A site made largely of β-strands poses a double chemical problem: its exposed backbone groups need hydrogen-bond partners, while the side chains along it present a mix of greasy, polar and charged surfaces. The target here was a fimbrial adhesin MrpH C-terminal domain-containing protein from Achromobacter, and the binders were variants of an 84-residue minibinder. All structures and binding outcomes were computed, and none was measured.

Target sequence: MPALQCDIQGNTTINHREIFSDAIDGNEAETQLQLTCTGATSVTATTDADDALGVRLRAGEGLYSNLTIDGKKTSSGVLIKVDNGLPTRISLKSTLVTKGIVKPGEFSGSTVLTISPP

Starting binder: NIYGVVDANGNLYLLFVISKVRIYTAALRRRRERGDKEVEKEEKKEEKEFEKKEEEEIERVMRRLRRRYGKDPGARVIVRRASQ

Structure prediction before any mutation:
């Protein structure tokens, strides 16, 4: 029996662009992906996190990206229903979380989104 | 752009980059709002440097994903560059 085949399109960069020092905590940015599979199923989507607050964006400072998929926490997995051959939209949102003072400058981080068929 | 690996069981491992956050103090904001050309020039330089760092990070993580998940028969690498 052939394994479920899924393909993905969209943008895997979430760009927060420019933020002023008094508007960091709670700042949101998002991207959208489209998932197309060769069968009707539910897949599980998760992301890695460096901390309970999310993906660490700067070493030694309290700046994190808290990720949600379709508005849901990614730590326990998000179920996404897909139909055979039809694109299913997935929205990923990054919400910045601060602990303490964050200095001016640039930040970046990366994570791996895992999409697992049943 | 999309970067990732599909393993032999059909799991997708997609690299996400939470891109650049530029944080300004009130003083820098005022200079930028006045159209200070020195600030604009420095911002363009920083953008180019950040783009290079992003490319290096993508390469580093993709080497790790390929090593960890991409060696089995039936595994495949995903690289799709945006033309837009």
């Amino acid at each position: 029996m052939p394994a479920l085949q899924c393909d993905i399109q969209g943008n895997t960069t979430i760009n927060h662009r420019e933020i002023f020092s008094d508007a960091i905590d709670g700042n949101e940015a998002e991207t959208q992906l489209q998932l197309t599979c060769t069968g009707a199923t539910s897949v599980t989507a998760t992301t890695d996190a460096d901390d309970a607050l999310g993906v660490r964006l700067r070493a030694g400072e309290g700046l994190y990206s808290n990720l949600t998929i379709d508005g849901k926490k990614t730590s326990s997995g998000v179920l996404i229903k897909v139909d055979n051959g039809l694109p299913t939209r997935i929205s990923l949102k990054s919400t910045l979380v601060t602990k303490g003072i964050v200095k001016p400058g640039e930040f970046s981080g990366s994570t791996v989104l895992t999409i697992s068929p049943p | 752009n999309i970067y990732g690996v599909v393993d032999a069981n059909g799991n997708l491992y997609l690299l996400f980059v939470i891109s650049k956050v530029r944080i300004y103090t009130a003083a820098l904001r005022r200079r930028r709002e006045r159209g200070d050309k020195e600030v604009e020039k420095e911002e363009k330089k920083e953008e180019k440097e950040f783009e290079k760092k992003e490319e290096e990070e993508i390469e580093r993580v993709m080497r790790r994903l390929r090593r960890r998940y991409g060696k089995d028969p039936g595994a495949r690498v995903i690289v799709r560059r945006a033309s837009q």

Each trial was compared with the template, meaning the best design up to that point.

Trial 1 made the change F16K in the binder's second strand, where Phe16 lay against target Thr12, Ile14 and Leu92 and shared a backbone hydrogen bond with Thr111. Predicted binding was far weaker. The variant could not be placed reliably on the target, plausibly because a largely nonpolar site cannot compensate for a buried charge.

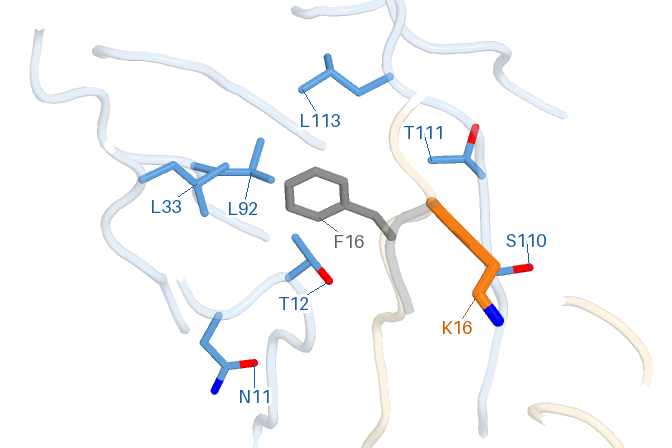
F16K near target Thr12, Leu92 and Leu113, with the old side chain gray, the new one orange and target residues blue. Each close-up shows one of several predicted models, with close polar atoms joined by dashes; the text follows the consensus of the predictions, so the two can differ.

Trial 2 tested N11L on the same strand, where Asn11 only grazed target Ile115, Ser116 and Pro117. The calculation strongly disfavored it. Leucine rested on Ser116, but binder Asn1, Tyr24 and Arg80 lost hydrogen bonds to the target, suggesting a disturbance well beyond the changed residue.

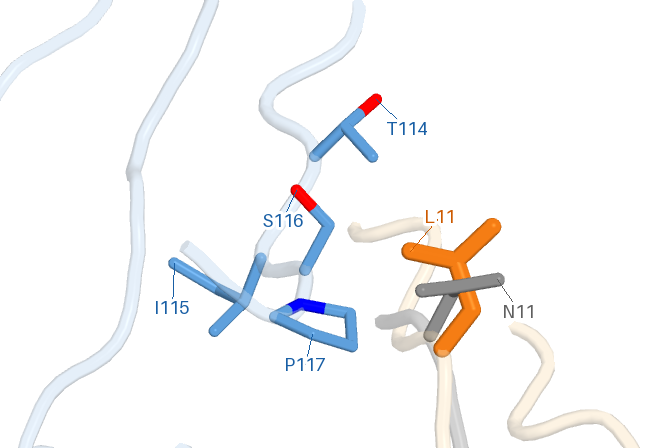
N11L beside target Ile115, Ser116 and Pro117.

In trial 3, R80F replaced a fourth-strand arginine that formed a salt bridge with target Asp7 and a hydrogen bond to the Ile8 backbone. Predicted binding stayed about level. Phenylalanine merely brushed Ile8, so the arginine's polar links may have been worth little.

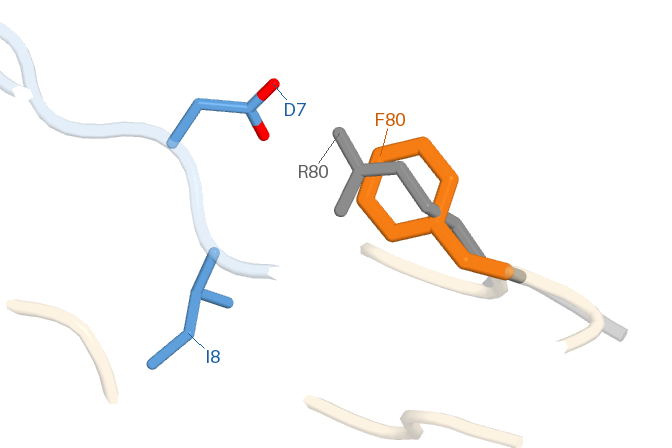
R80F with target Asp7 and Ile8.

Trial 4 combined N1H, F50S and E57L. Binder Asn1 had hydrogen-bonded to target Thr12, while in the second helix Phe50 touched target Glu106 and Ser108, and Glu57 bonded to target Ser110. The set was neither favored nor disfavored. His1 retained a bond to Thr12, Ser50 scarcely reached Glu106, and Leu57 leaned on Ser110. Individual effects could have been small or could have cancelled.

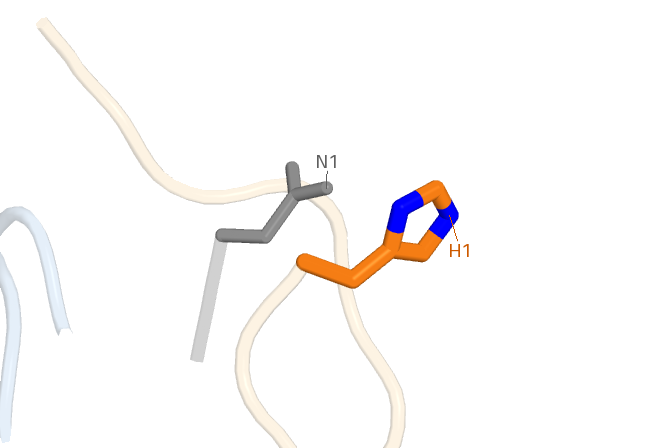
N1H, with no target residue near enough to be drawn.

Trial 5 introduced K20S at the end of the second strand, where lysine lay against target Glu106. This was superior by the score and became the template. Ser20 hydrogen-bonded to the backbones of target Arg17 and Phe107. Binder Ser19 gained backbone pairing with target His16, and binder Val21 switched its pairing from Phe107 to Arg17. A shorter side chain probably let this segment settle between the two stretches of target backbone.

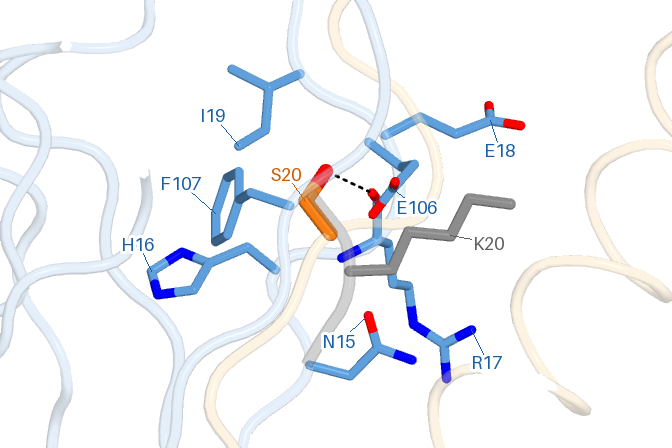
K20S among target His16, Arg17, Glu106 and Phe107.

Trial 6 applied S20V to that serine linking Arg17 and Phe107. The calculation showed no real preference, and serine stayed. Valine kept the Phe107 backbone bond and traded the Arg17 bond for contact with target His16 and Ile19, suggesting that compactness mattered more than the hydroxyl.

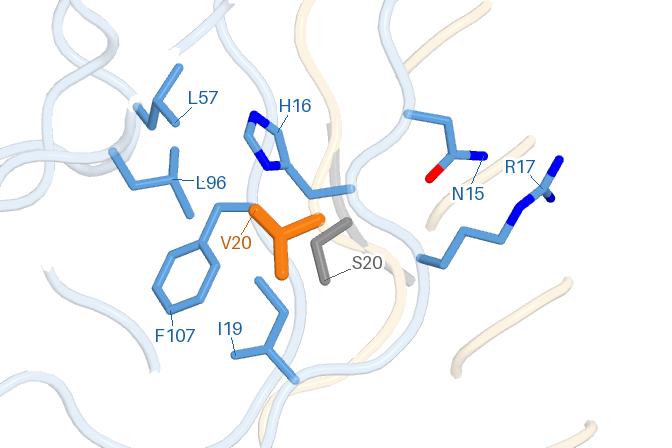
S20V among target His16, Ile19 and Phe107.

Trial 7 brought L14M, F16T and S19Q into the second strand. Leu14 had touched target Ile8 and paired with Leu113, Phe16 sat among target Ile14, Leu33, Leu92 and Leu113, and Ser19 paired with target Ile14 and His16. Together the changes were expected to hurt. Met14 contacted target Val112, Thr16 hardly touched anything, and Gln19 bonded instead to target Ser65, Gly109 and Thr111. Lost nonpolar contact and altered strand pairing were both plausible causes, with no single change isolated.

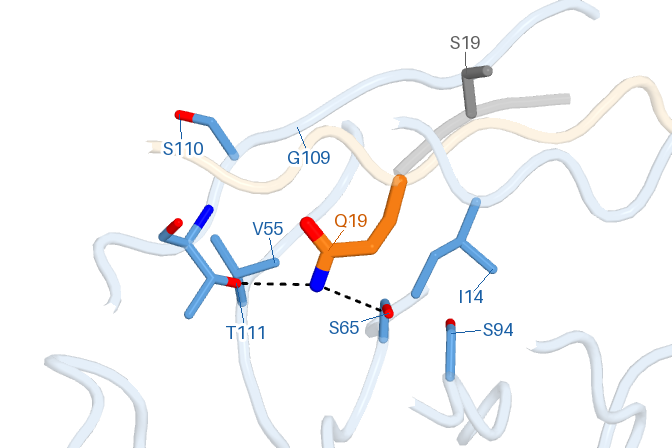
S19Q near target Ser65, Gly109 and Thr111.

Trial 8 tried S19T alone, at a serine that touched target Ser108 besides pairing with Ile14 and His16. Predicted binding was essentially unchanged. Threonine preserved that pairing and met target Asn15, so there was apparently room for its extra methyl group.

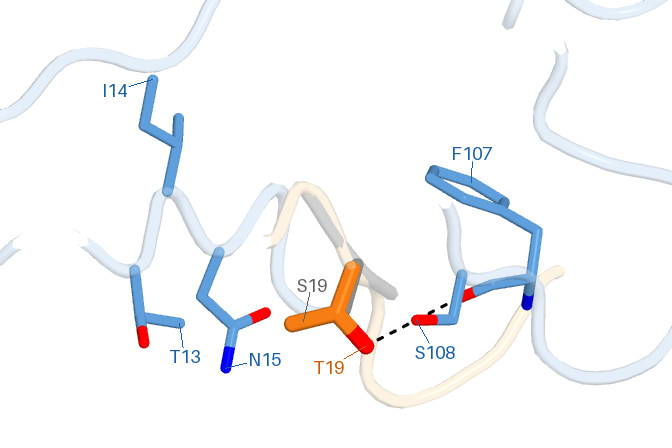
S19T beside target Ile14, Asn15 and Ser108.

Trial 9 placed G10L early in the second strand, where glycine made only faint contact with target Leu4. The variant was far inferior by the score. The new leucine lay on target Ala3 and Leu4, while binder Asn1 and Leu15 lost backbone bonds to target Thr12. Glycine's size or conformational freedom may have been needed to seat the strands.

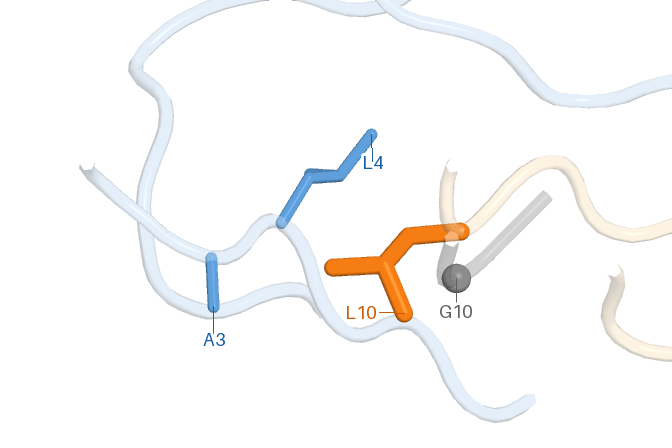
G10L next to target Ala3 and Leu4.

In trial 10, N1L replaced the binder's first residue, which hydrogen-bonded to target Thr12. It was expected neither to help nor to hurt. Leucine still bonded to Thr12 through its backbone, as histidine had, which could explain the tolerance.

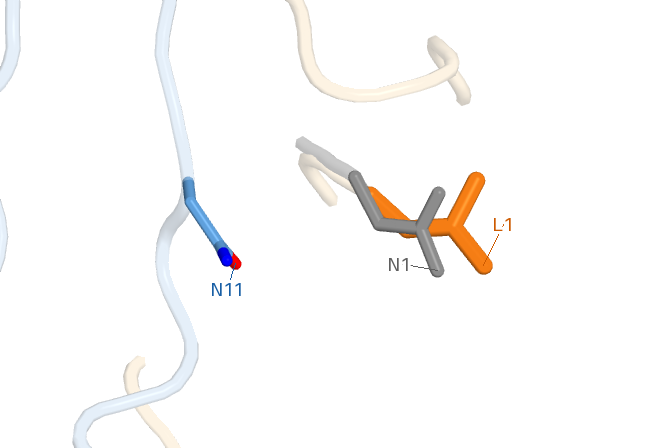
N1L near target Asn11.

Trial 11 made V21I in the loop after the second strand, where valine paired with the backbone of target Arg17. The calculation favored it, and it was carried forward. Isoleucine kept the same bond, while binder Ser20, Ile23 and Tyr24 gained contact with target Ile19. Any benefit thus seemed indirect, perhaps a better seating of the neighbors.

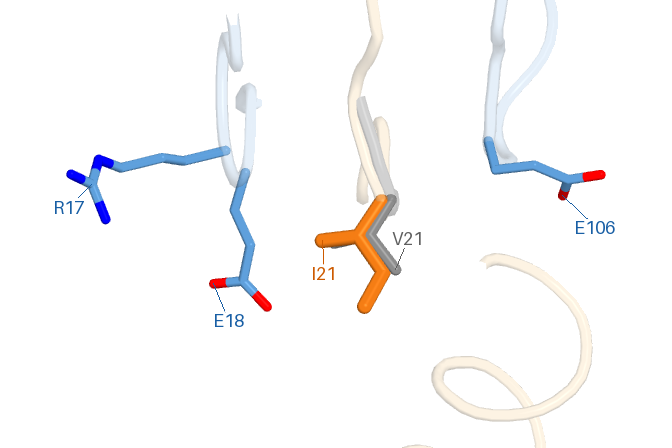
V21I with target Arg17, Glu18 and Glu106.

Trial 12 used F16L to replace the ring lying among target Thr12, Ile14, Leu33, Leu92 and Leu113. Predicted binding was about the same, so the template kept phenylalanine. Leucine still reached Thr12, Leu92 and Leu113 and held the backbone bond to target Thr111. Set beside lysine and threonine, this suggested a need for nonpolar bulk, aromatic or otherwise.

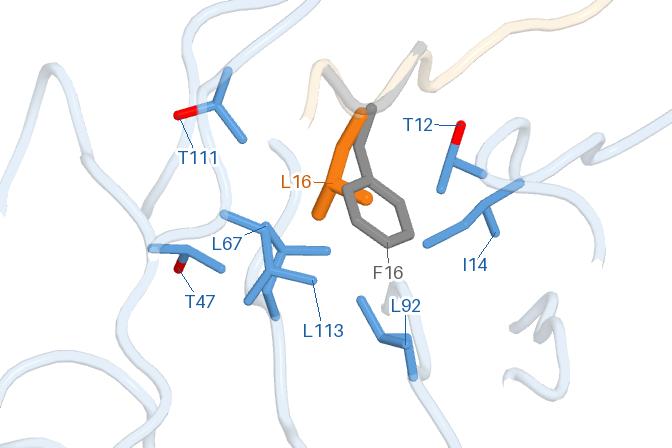
F16L among target Thr12, Leu92, Thr111 and Leu113.

Trial 13 joined F16L, in that same nonpolar site, with F50H and V61E in the second helix. Phe50 had rested on target Glu106, and Val61 had just skimmed target Ser110. Predicted binding was stronger, and all three changes entered the template. Leu16 touched target Thr12 and Thr111, His50 hydrogen-bonded to Glu106, and Glu61 remained peripheral. Binder Glu57 also gained a bond to target Ser108. Since F16L alone had been neutral, the helix changes probably contributed, though their shares could not be separated.

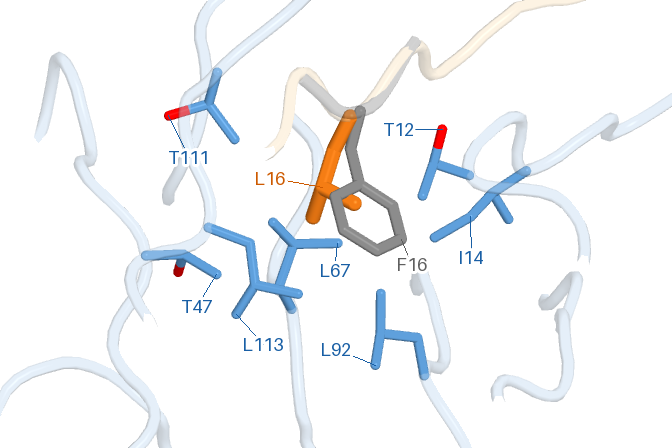
F16L, one of the combined changes, near target Thr12, Leu92 and Thr111.

Trial 14 put T25V in the loop after the third strand, where threonine lay against target Pro104. It was disfavored by the calculation. Valine kept that contact, but binder Tyr24 and Ala26 no longer lay against target Ile19 and Phe20, respectively. Exchanging a hydroxyl for a methyl may have shifted the loop.

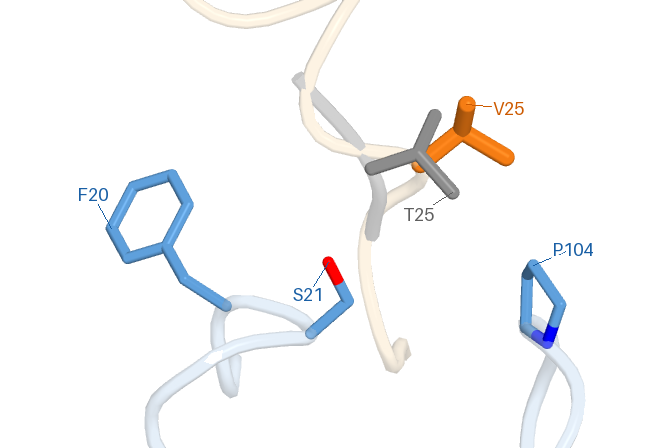
T25V near target Phe20, Ser21 and Pro104.

Trial 15 tested K53H at a second-helix lysine that formed a salt bridge with target Glu106. The two designs were comparable by the score. Histidine hydrogen-bonded to Glu106 and touched target Ser108, apparently a fair exchange of polar contacts.

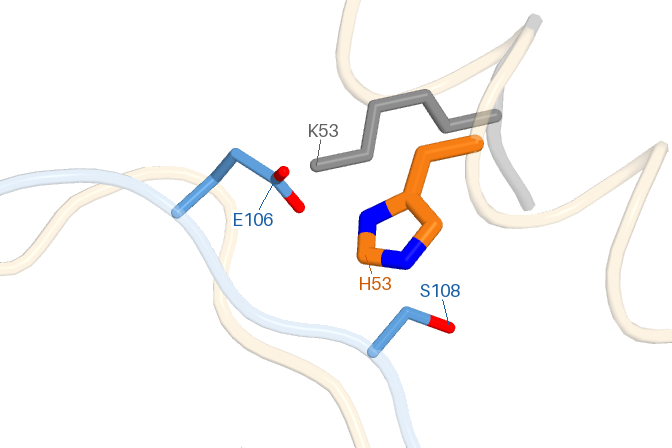
K53H beside target Glu106 and Ser108.

Trial 16 made R80Y, removing the arginine that bonded to target Asp7 and Ile8. Predicted binding hardly moved. Tyrosine, like phenylalanine, only grazed Ile8, again implying that the salt bridge was dispensable.

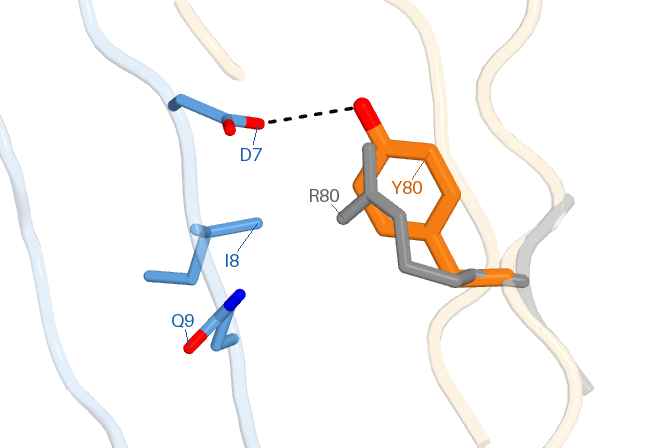
R80Y with target Asp7, Ile8 and Gln9.

The best design overall came from trial 13 and carried F16L, K20S, V21I, F50H and V61E. Its interface was modelled with confidence, and its predicted binding was far stronger than that of the start.

Final binder: NIYGVVDANGNLYLLLVISSIRIYTAALRRRRERGDKEVEKEEKKEEKEHEKKEEEEIEREMRRLRRRYGKDPGARVIVRRASQ

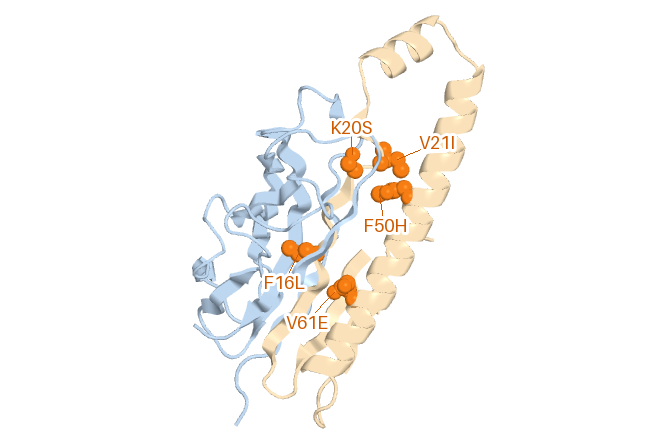
The final complex, with the target pale blue, the binder pale orange and side chains that differ from the start as orange spheres.

Taken together, the predictions favored a binder whose residues 12 to 24 paired with target backbone on both sides, along Thr12 to Ser21 and Gly105 to Ile115. Binder Leu14, Ile18, Ile23 and Tyr24 supplied nonpolar contact there, although none was tested alone. The preferred binder side chains were leucine or phenylalanine at 16, serine or threonine at 19, compact serine or valine at 20, isoleucine at 21 and threonine at 25. A polar helix face, with His50, Lys53 and Glu57, suited target Glu106, Ser108 and Ser110, while binder positions 1 and 80 were permissive. The calculations argued against lysine at 16 or 20, leucine in place of Gly10 or Asn11, valine at 25, and the combination of L14M, F16T and S19Q that rearranged the strand pairing.